Side-chain swaps in a nanobody designed against a Gualtarvirus protein

The target was the DUF2693 domain-containing protein from Gualtarvirus.

Target sequence: MELTDTQYIHIRELLRATLKSDTCKVVFIKADGTERIIRCTLDFDIIPEEHYPQTNQEQIIESNDKLKRTAIRVFDVDSLGWRSFKPETVVSINGIKTKDLGIF

Starting nanobody, numbered sequentially along the chain: QVQLVESGGGLVQAGGSLRLSCAASGATSSLRYMTWFRQAPGKEREFVAAVLLSNGSTTYLPSVKGRFTISRDNAKNTVYLQMSSLKPEDTAVYYCGGTERRSFLRPSAYDYWGQGTQVTVSS

Predicted complex (target, then binder):
Amino acid sequence: MELTDTQYIHIRELLRATLKSDTCKVVFIKADGTERIIRCTLDFDIIPEEHYPQTNQEQIIESNDKLKRTAIRVFDVDSLGWRSFKPETVVSINGIKTKDLGIF
Amino acid sequence: QVQLVESGGGLVQAGGSLRLSCAASGATSSLRYMTWFRQAPGKEREFVAAVLLSNGSTTYLPSVKGRFTISRDNAKNTVYLQMSSLKPEDTAVYYCGGTERRSFLRPSAYDYWGQGTQVTVSS
């Protein structure tokens, strides 16, 4: 699905906010065209401390470009590891399809 | 208050099976997760399997996935851990935990614990 920059930003922000609130079921399309379902979260009350990412405060954040379309890194609770997916490849989160969100 | 009582541990040969039980009593309606953890000598308590009580969704430690199955009997307020294809590395004290929180992977998030049941897998 081709997204305008505004639609991309809104979808990315909605996905991240939802992921920060609980464990979510995300369905997305992999590069080979197949669907992938993951149960994942960005809620650090759920994520075990031994899996916390290193702090980024000391890293150079020069490319904080809002127009750069980067993957969302999430903690997969079934594999106990980090995964990533691109917002534009997401079909649904918690059973709500992204096409039904009325972002146009 | 919630009370949790584990049973079903014992000595078993490698490749064998055991079924653990965790009976819950008291104010159990407030629990969100019931969960099995295990602790081998000299190691920290390790997450094994959890069930979300509202809808039965299960989560497993990857190294036990396919060998262990967590299930529940709502009529008896009891959660089971069916263990098969057991290995010596599964040897541990198995604990049942109960929590009202979403933080189901963290032992520190659990308010209620059983006393534990020993599982020993011999080679």

All structures and outcomes here were predicted computationally, and none was tested by experiment.

The first mutant put serine in place of the nanobody's Thr59 and proline in place of both Arg102 and Phe104, giving a large predicted loss. Thr59 in CDR2 had hydrogen-bonded to target Arg39. In CDR3, Arg102 had bonded to the target's Ser21 backbone and formed a salt bridge with its Asp43, while Phe104 rested on its Ile46 and Val77. The mutant could not be placed reliably, perhaps because the prolines removed these side chains and constrained the loop.

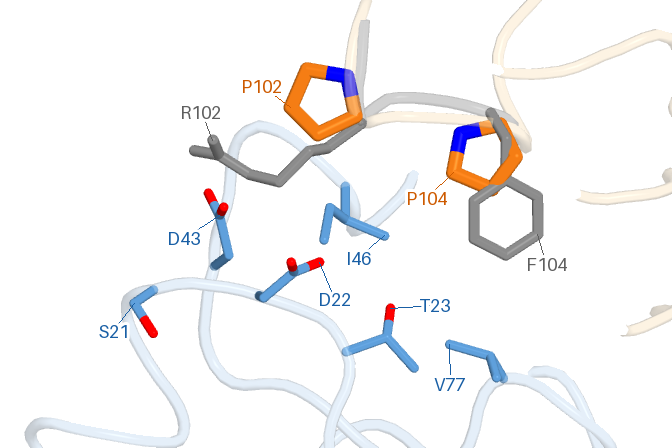
Prolines in place of Arg102 and Phe104, overlaid on the earlier pose near target Ser21, Asp43, Ile46 and Val77, with old side chains gray, new ones orange and target residues blue. These views use one predicted model apiece and draw its polar contacts as dashes; the text counts only contacts that most of the models share.

With arginine in place of Leu52, isoleucine in place of Ser57 and lysine in place of Arg102, the nanobody was predicted to bind more tightly. Position 52 made no lasting contact before or after, and position 57 traded a hydrogen bond to target Arg39 for packing against it. Lys102, still positive, preserved the links to target Ser21 and Asp43. The swaps' contributions could not be separated, and this mutant became the incumbent, the best design so far and the basis for further swaps.

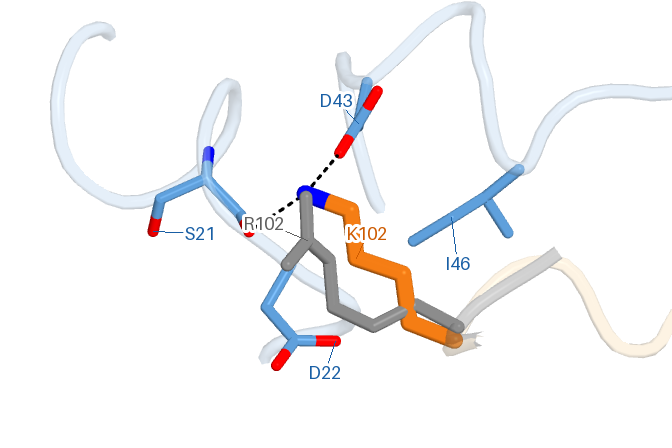
Lysine in place of Arg102, beside target Ser21, Asp22, Asp43 and Ile46.

Lysine in place of Ser103 and tyrosine in place of Phe104 were computed to be strongly unfavorable. Ser103 had hydrogen-bonded to the backbone of target Asp45, and Phe104 had leaned on target Val77. No dependable complex emerged. Lysine may have been too long for serine's space, or tyrosine's hydroxyl unsuited to a nonpolar surface.

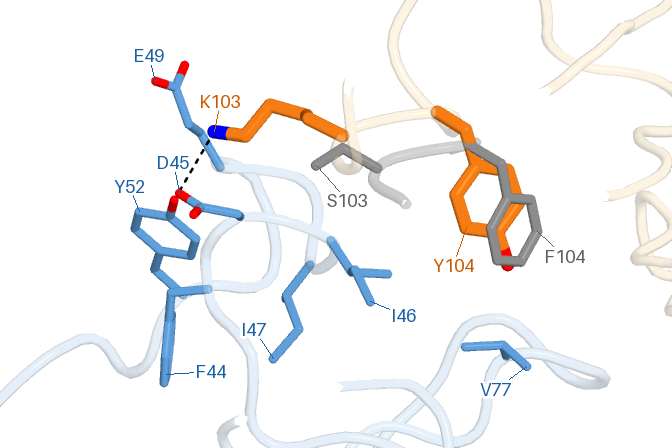
Lysine in place of Ser103 and tyrosine in place of Phe104, near target Asp45, Ile46 and Val77.

Combining aspartate in place of Thr59, valine in place of Lys102 and methionine in place of Leu105 produced a large predicted loss. The binding geometry became uncertain. Valine could not reproduce lysine's salt bridge to target Asp43, and methionine may have fitted less well where leucine had met target Pro48, Val77 and Leu80.

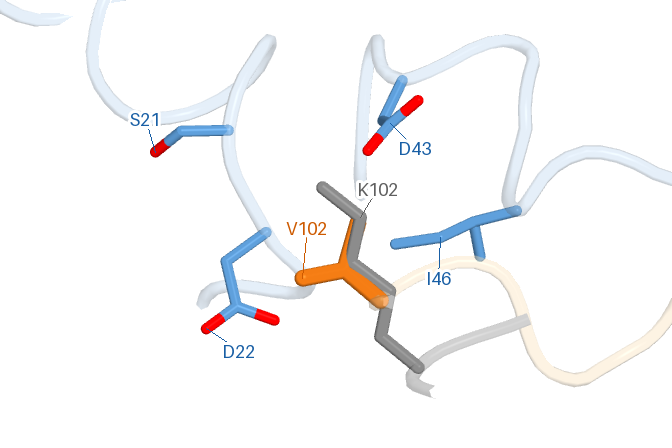
Valine in place of Lys102, near target Ser21, Asp22 and Asp43.

Aspartate in place of both Asn55 in CDR2 and Ser108 in CDR3 brought a predicted gain, and both swaps joined the incumbent. Neither position touched the target consistently in either form. Nanobody Lys102 gained packing against target Asp22, but the contacts offered no direct explanation.

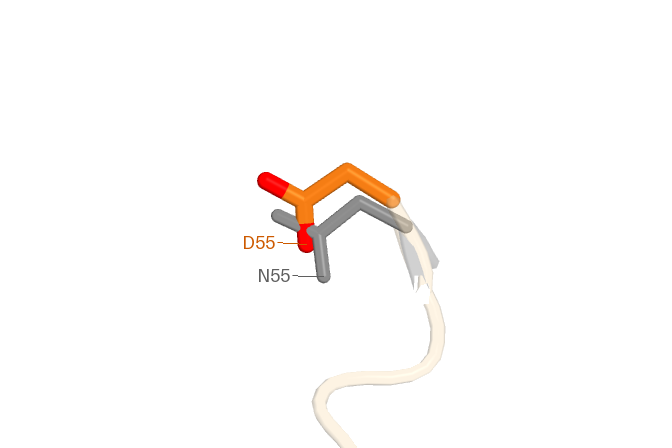
Aspartate in place of Asn55, with no target residue close enough to draw.

A mutant with glycine in place of Arg32, tyrosine in place of Phe104 and glutamate in place of Arg106 was predicted to bind far more weakly. Arg32 in CDR1 had formed a salt bridge with target Asp22, and Arg106 had hydrogen-bonded to target Tyr52 and the backbone of target Phe44 and Ile47. No reliable pose remained, plausibly because exchanging positive charge for negative suited this acidic site poorly.

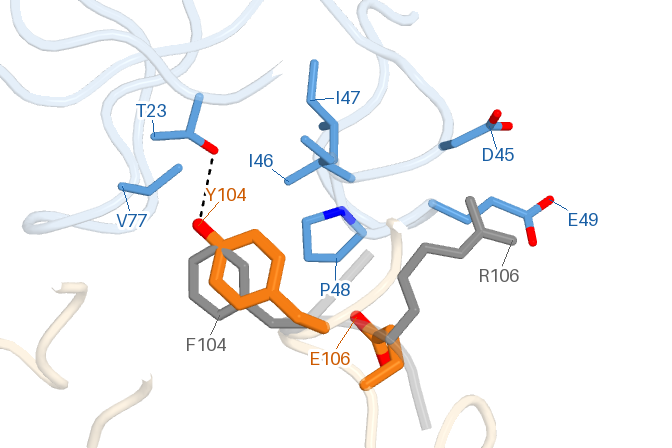
Glutamate in place of Arg106 and tyrosine in place of Phe104, near target Ile46, Ile47, Glu49 and Val77.

Methionine in place of Ser103, paired with histidine in place of Arg106, led to a steep predicted loss. Both original residues had bonded to the target backbone between Phe44 and Ile47. The new contacts were uncertain, but methionine lacks serine's hydroxyl and histidine lacks arginine's reach, so either could have disrupted that network.

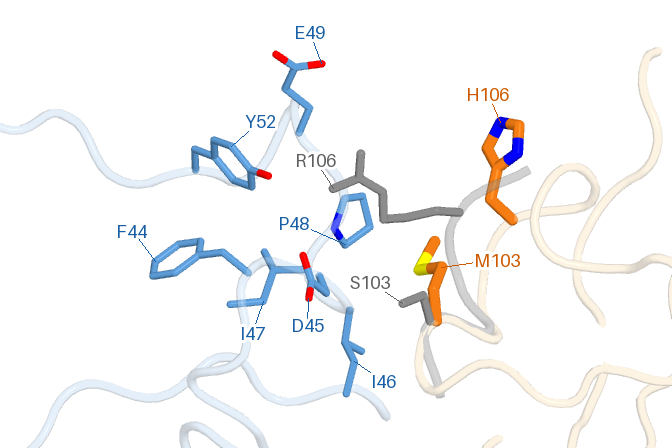
Histidine in place of Arg106 and methionine in place of Ser103, near target Phe44, Asp45, Ile47 and Tyr52.

Threonine in place of Ile57 with aspartate in place of Arg106 was computed to be highly unfavorable. Thr57 still lay against target Arg39, whereas Asp106 held no persistent contact, and neighboring Leu105 lost its packing against target Val77. This pointed to position 106, where a short carboxylate could not donate arginine's hydrogen bonds.

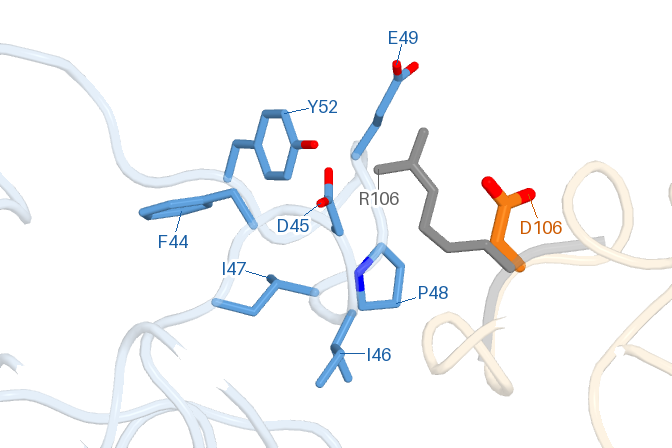
Aspartate in place of Arg106, near target Phe44, Ile47, Glu49 and Tyr52.

Putting histidine in place of both Lys102 and Arg106 resulted in much weaker predicted binding. The mutant had no well-defined position on the target. Histidine is mostly uncharged at neutral pH and probably sustained neither lysine's salt bridge to target Asp43 nor arginine's bonds to the target backbone.

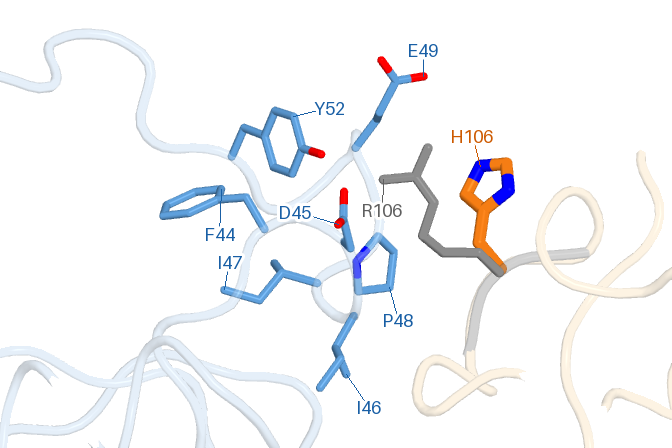
Histidine in place of Arg106, overlaid on the earlier pose near target Phe44, Ile47 and Tyr52.

For valine in place of Thr58 and histidine in place of Leu105, the predicted loss was large, and the complex could not be modelled with confidence. Thr58 had been linked to target Arg39 by a backbone hydrogen bond, which valine could in principle retain. The likelier cause was polar histidine facing the nonpolar patch of target Pro48, Val77 and Leu80.

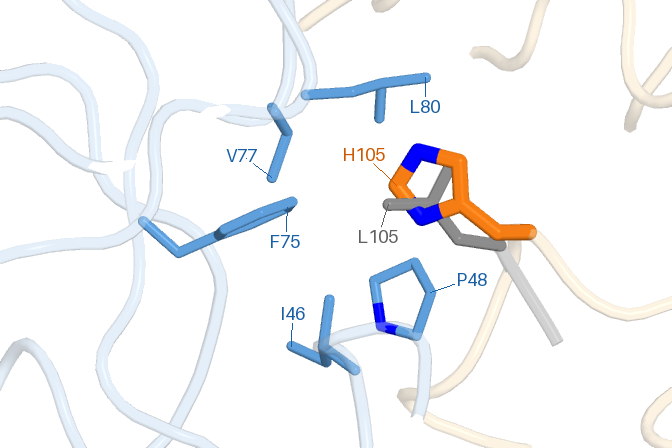
Histidine in place of Leu105, near target Pro48, Phe75, Val77 and Leu80.

Glutamine in place of Ile57 and asparagine in place of Thr99 were computed to be favorable and were carried forward. Gln57 packed against target Arg39 as isoleucine had, and position 99 in CDR3 remained without a stable contact. Farther along that loop, Ser103 gained packing against target Ile46, and Arg106 against target Ile47 and Pro48. The loop may have settled more closely, although neither swap could be credited alone.

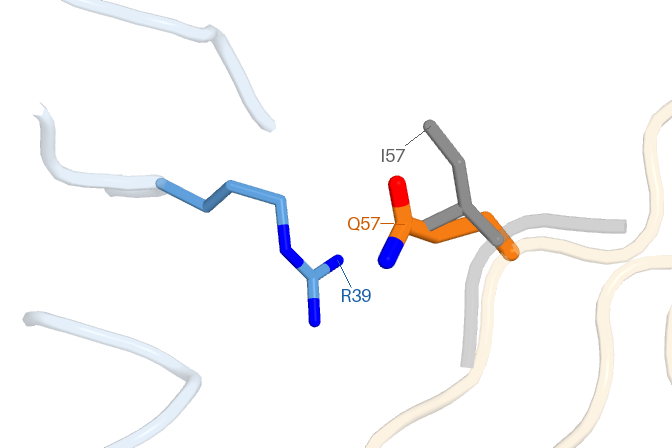
Glutamine in place of Ile57, beside target Arg39.

The mutant bearing proline in place of Thr59 and lysine in place of Arg106 was predicted to bind much more weakly than the new incumbent. Pro59 only grazed target Val77 and Asp78, and positions 58 and 59 lost their hydrogen bonds to target Arg39. Lys106 kept packing against target Pro48 but lacked arginine's hydrogen bonds and its salt bridge to target Glu49, suggesting that charge alone was insufficient. New links from nanobody Arg52 to target Asp22 and Thr23 did not compensate.

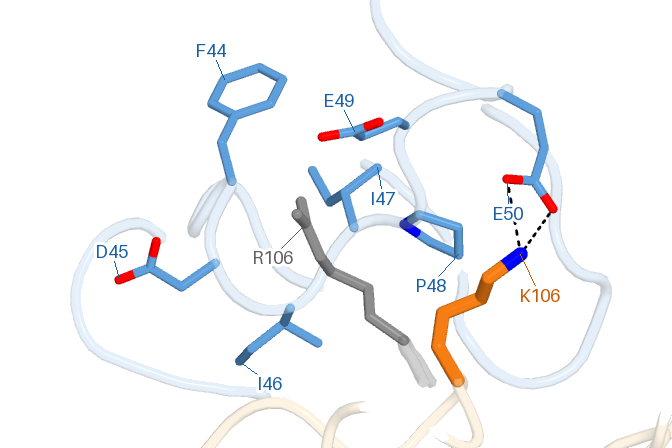
Lysine in place of Arg106, near target Phe44, Ile47, Pro48 and Glu49.

Alanine in place of Thr58, serine in place of Lys102 and leucine in place of Phe104 together gave a large predicted loss, with no trustworthy pose. Serine was probably too short to reach target Ser21 and Asp22 as lysine had, and leucine may have covered target Ile46 and Val77 less fully than the aromatic ring.

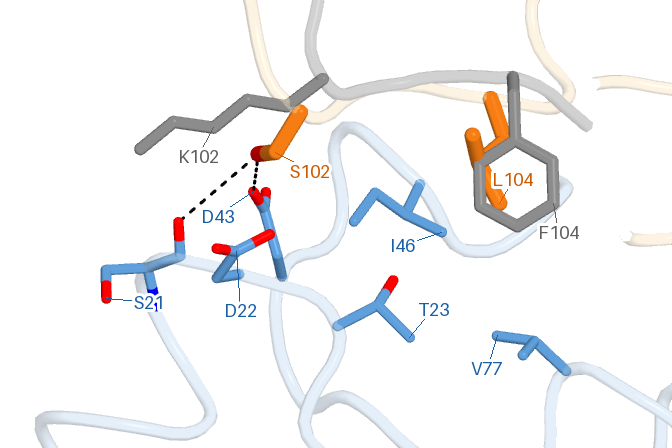
Serine in place of Lys102 and leucine in place of Phe104, near target Ser21, Asp22, Ile46 and Val77.

With asparagine in place of Arg32 and leucine in place of Phe104, predicted binding fell sharply and the pose was unresolved. Neutral asparagine could not maintain the salt bridge to target Asp22, and leucine removed the ring that had met target Ile46 and Val77. Either swap could have been responsible.

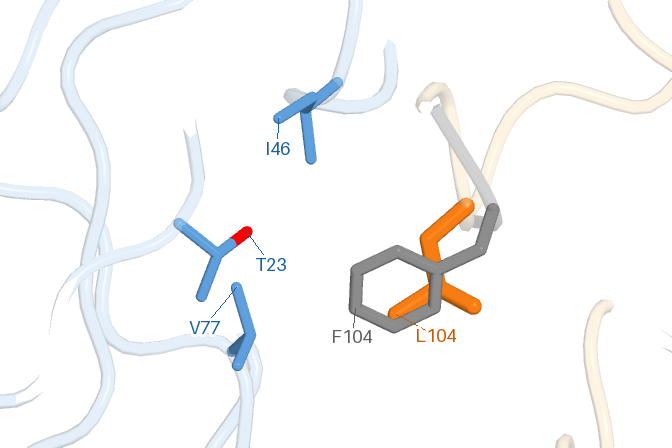
Leucine in place of Phe104, overlaid on the earlier pose near target Thr23, Ile46 and Val77.

Threonine in place of both Gln57 and Asn99 was computed to be unfavorable. Thr57 still packed against target Arg39, and the restored Thr99 had no steady partner. Nanobody Ser103, however, lost its packing against target Ile46, consistent with an indirect influence of one or both positions on CDR3.

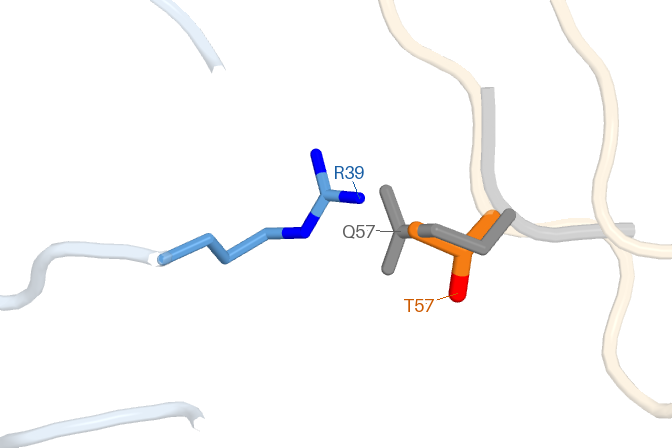
Threonine in place of Gln57, beside target Arg39.

Introducing proline in place of Thr59, glycine in place of Ser103 and isoleucine in place of Arg106 caused a large predicted loss. The nanobody adopted a different pose, with Pro59 against target Ala17, Gly103 bonded backbone to backbone with target Ser21, and Ile106 against target Asn94 and Ile96. Removing the side chains that had bonded to target Arg39 and the target's Phe44 to Ile47 segment probably released the original arrangement.

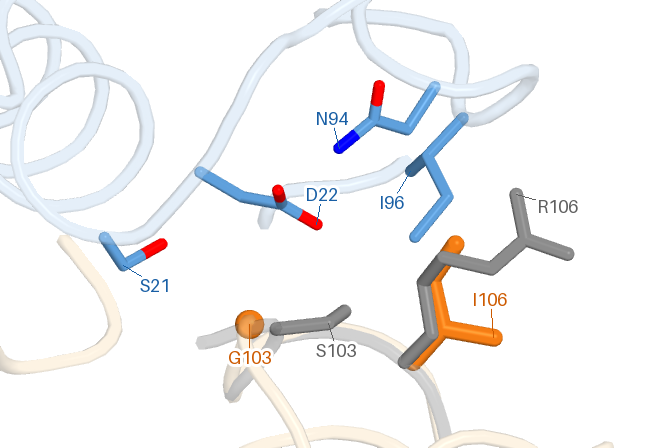
Isoleucine in place of Arg106 and glycine in place of Ser103, with the earlier nanobody overlaid on the new pose near target Ser21, Asn94 and Ile96.

A mutant carrying proline in place of Ser103 and glycine in place of Phe104 was predicted to bind far more weakly, and its placement was uncertain. Proline probably forfeited serine's bond to the backbone of target Asp45, while glycine left no side chain to cover target Ile46 and Val77.

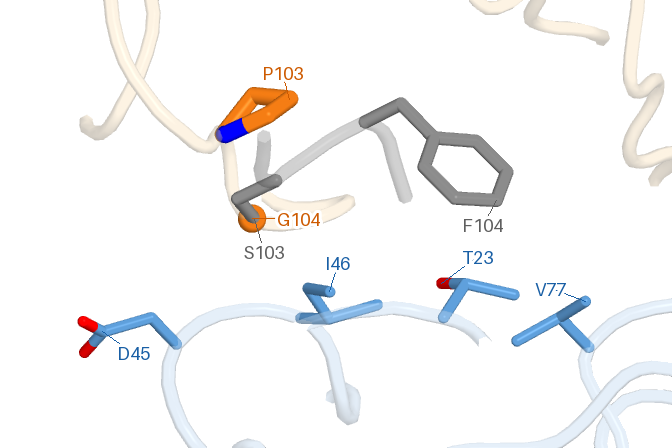
Proline in place of Ser103 and glycine in place of Phe104, near target Asp45, Ile46 and Val77.

The best design overall carried Arg52, Asp55, Gln57, Asn99, Lys102 and Asp108. It had a confidently modelled interface and showed a large predicted gain over the starting nanobody.

Final sequence: QVQLVESGGGLVQAGGSLRLSCAASGATSSLRYMTWFRQAPGKEREFVAAVRLSDGQTTYLPSVKGRFTISRDNAKNTVYLQMSSLKPEDTAVYYCGGNERKSFLRPDAYDYWGQGTQVTVSS

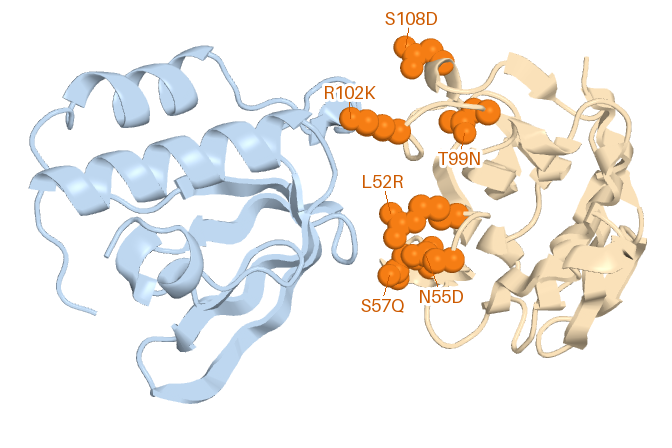
The final complex, with the target pale blue, the nanobody pale orange and side chains that differ from the start as orange spheres.

The predictions favored a CDR3 that combined hydrogen bonds to the target backbone with nonpolar packing. This meant a long, positive side chain at nanobody position 102, near target Ser21 and Asp22, and a small, polar serine at 103, by target Asp45. Phenylalanine at 104 and leucine at 105 covered target Ile46, Pro48, Val77 and Leu80, and arginine at 106 engaged target Phe44, Ile47, Glu49 and Tyr52. Around this core, nanobody Gln57, Thr58 and Thr59 met target Arg39, nanobody Arg32 paired with target Asp22, and framework Pro62 rested on target Ser79 and Leu80.

Predicted gains came from mutants that varied position 57, kept the charge at 102 or changed residues outside direct contact. The predictions disfavored every mutant that altered positions 103 to 106, even conservatively, along with those that removed the charge at 32 or 102 or replaced Thr58 or Thr59. Because swaps always came in groups, these preferences for individual residues remained inferences.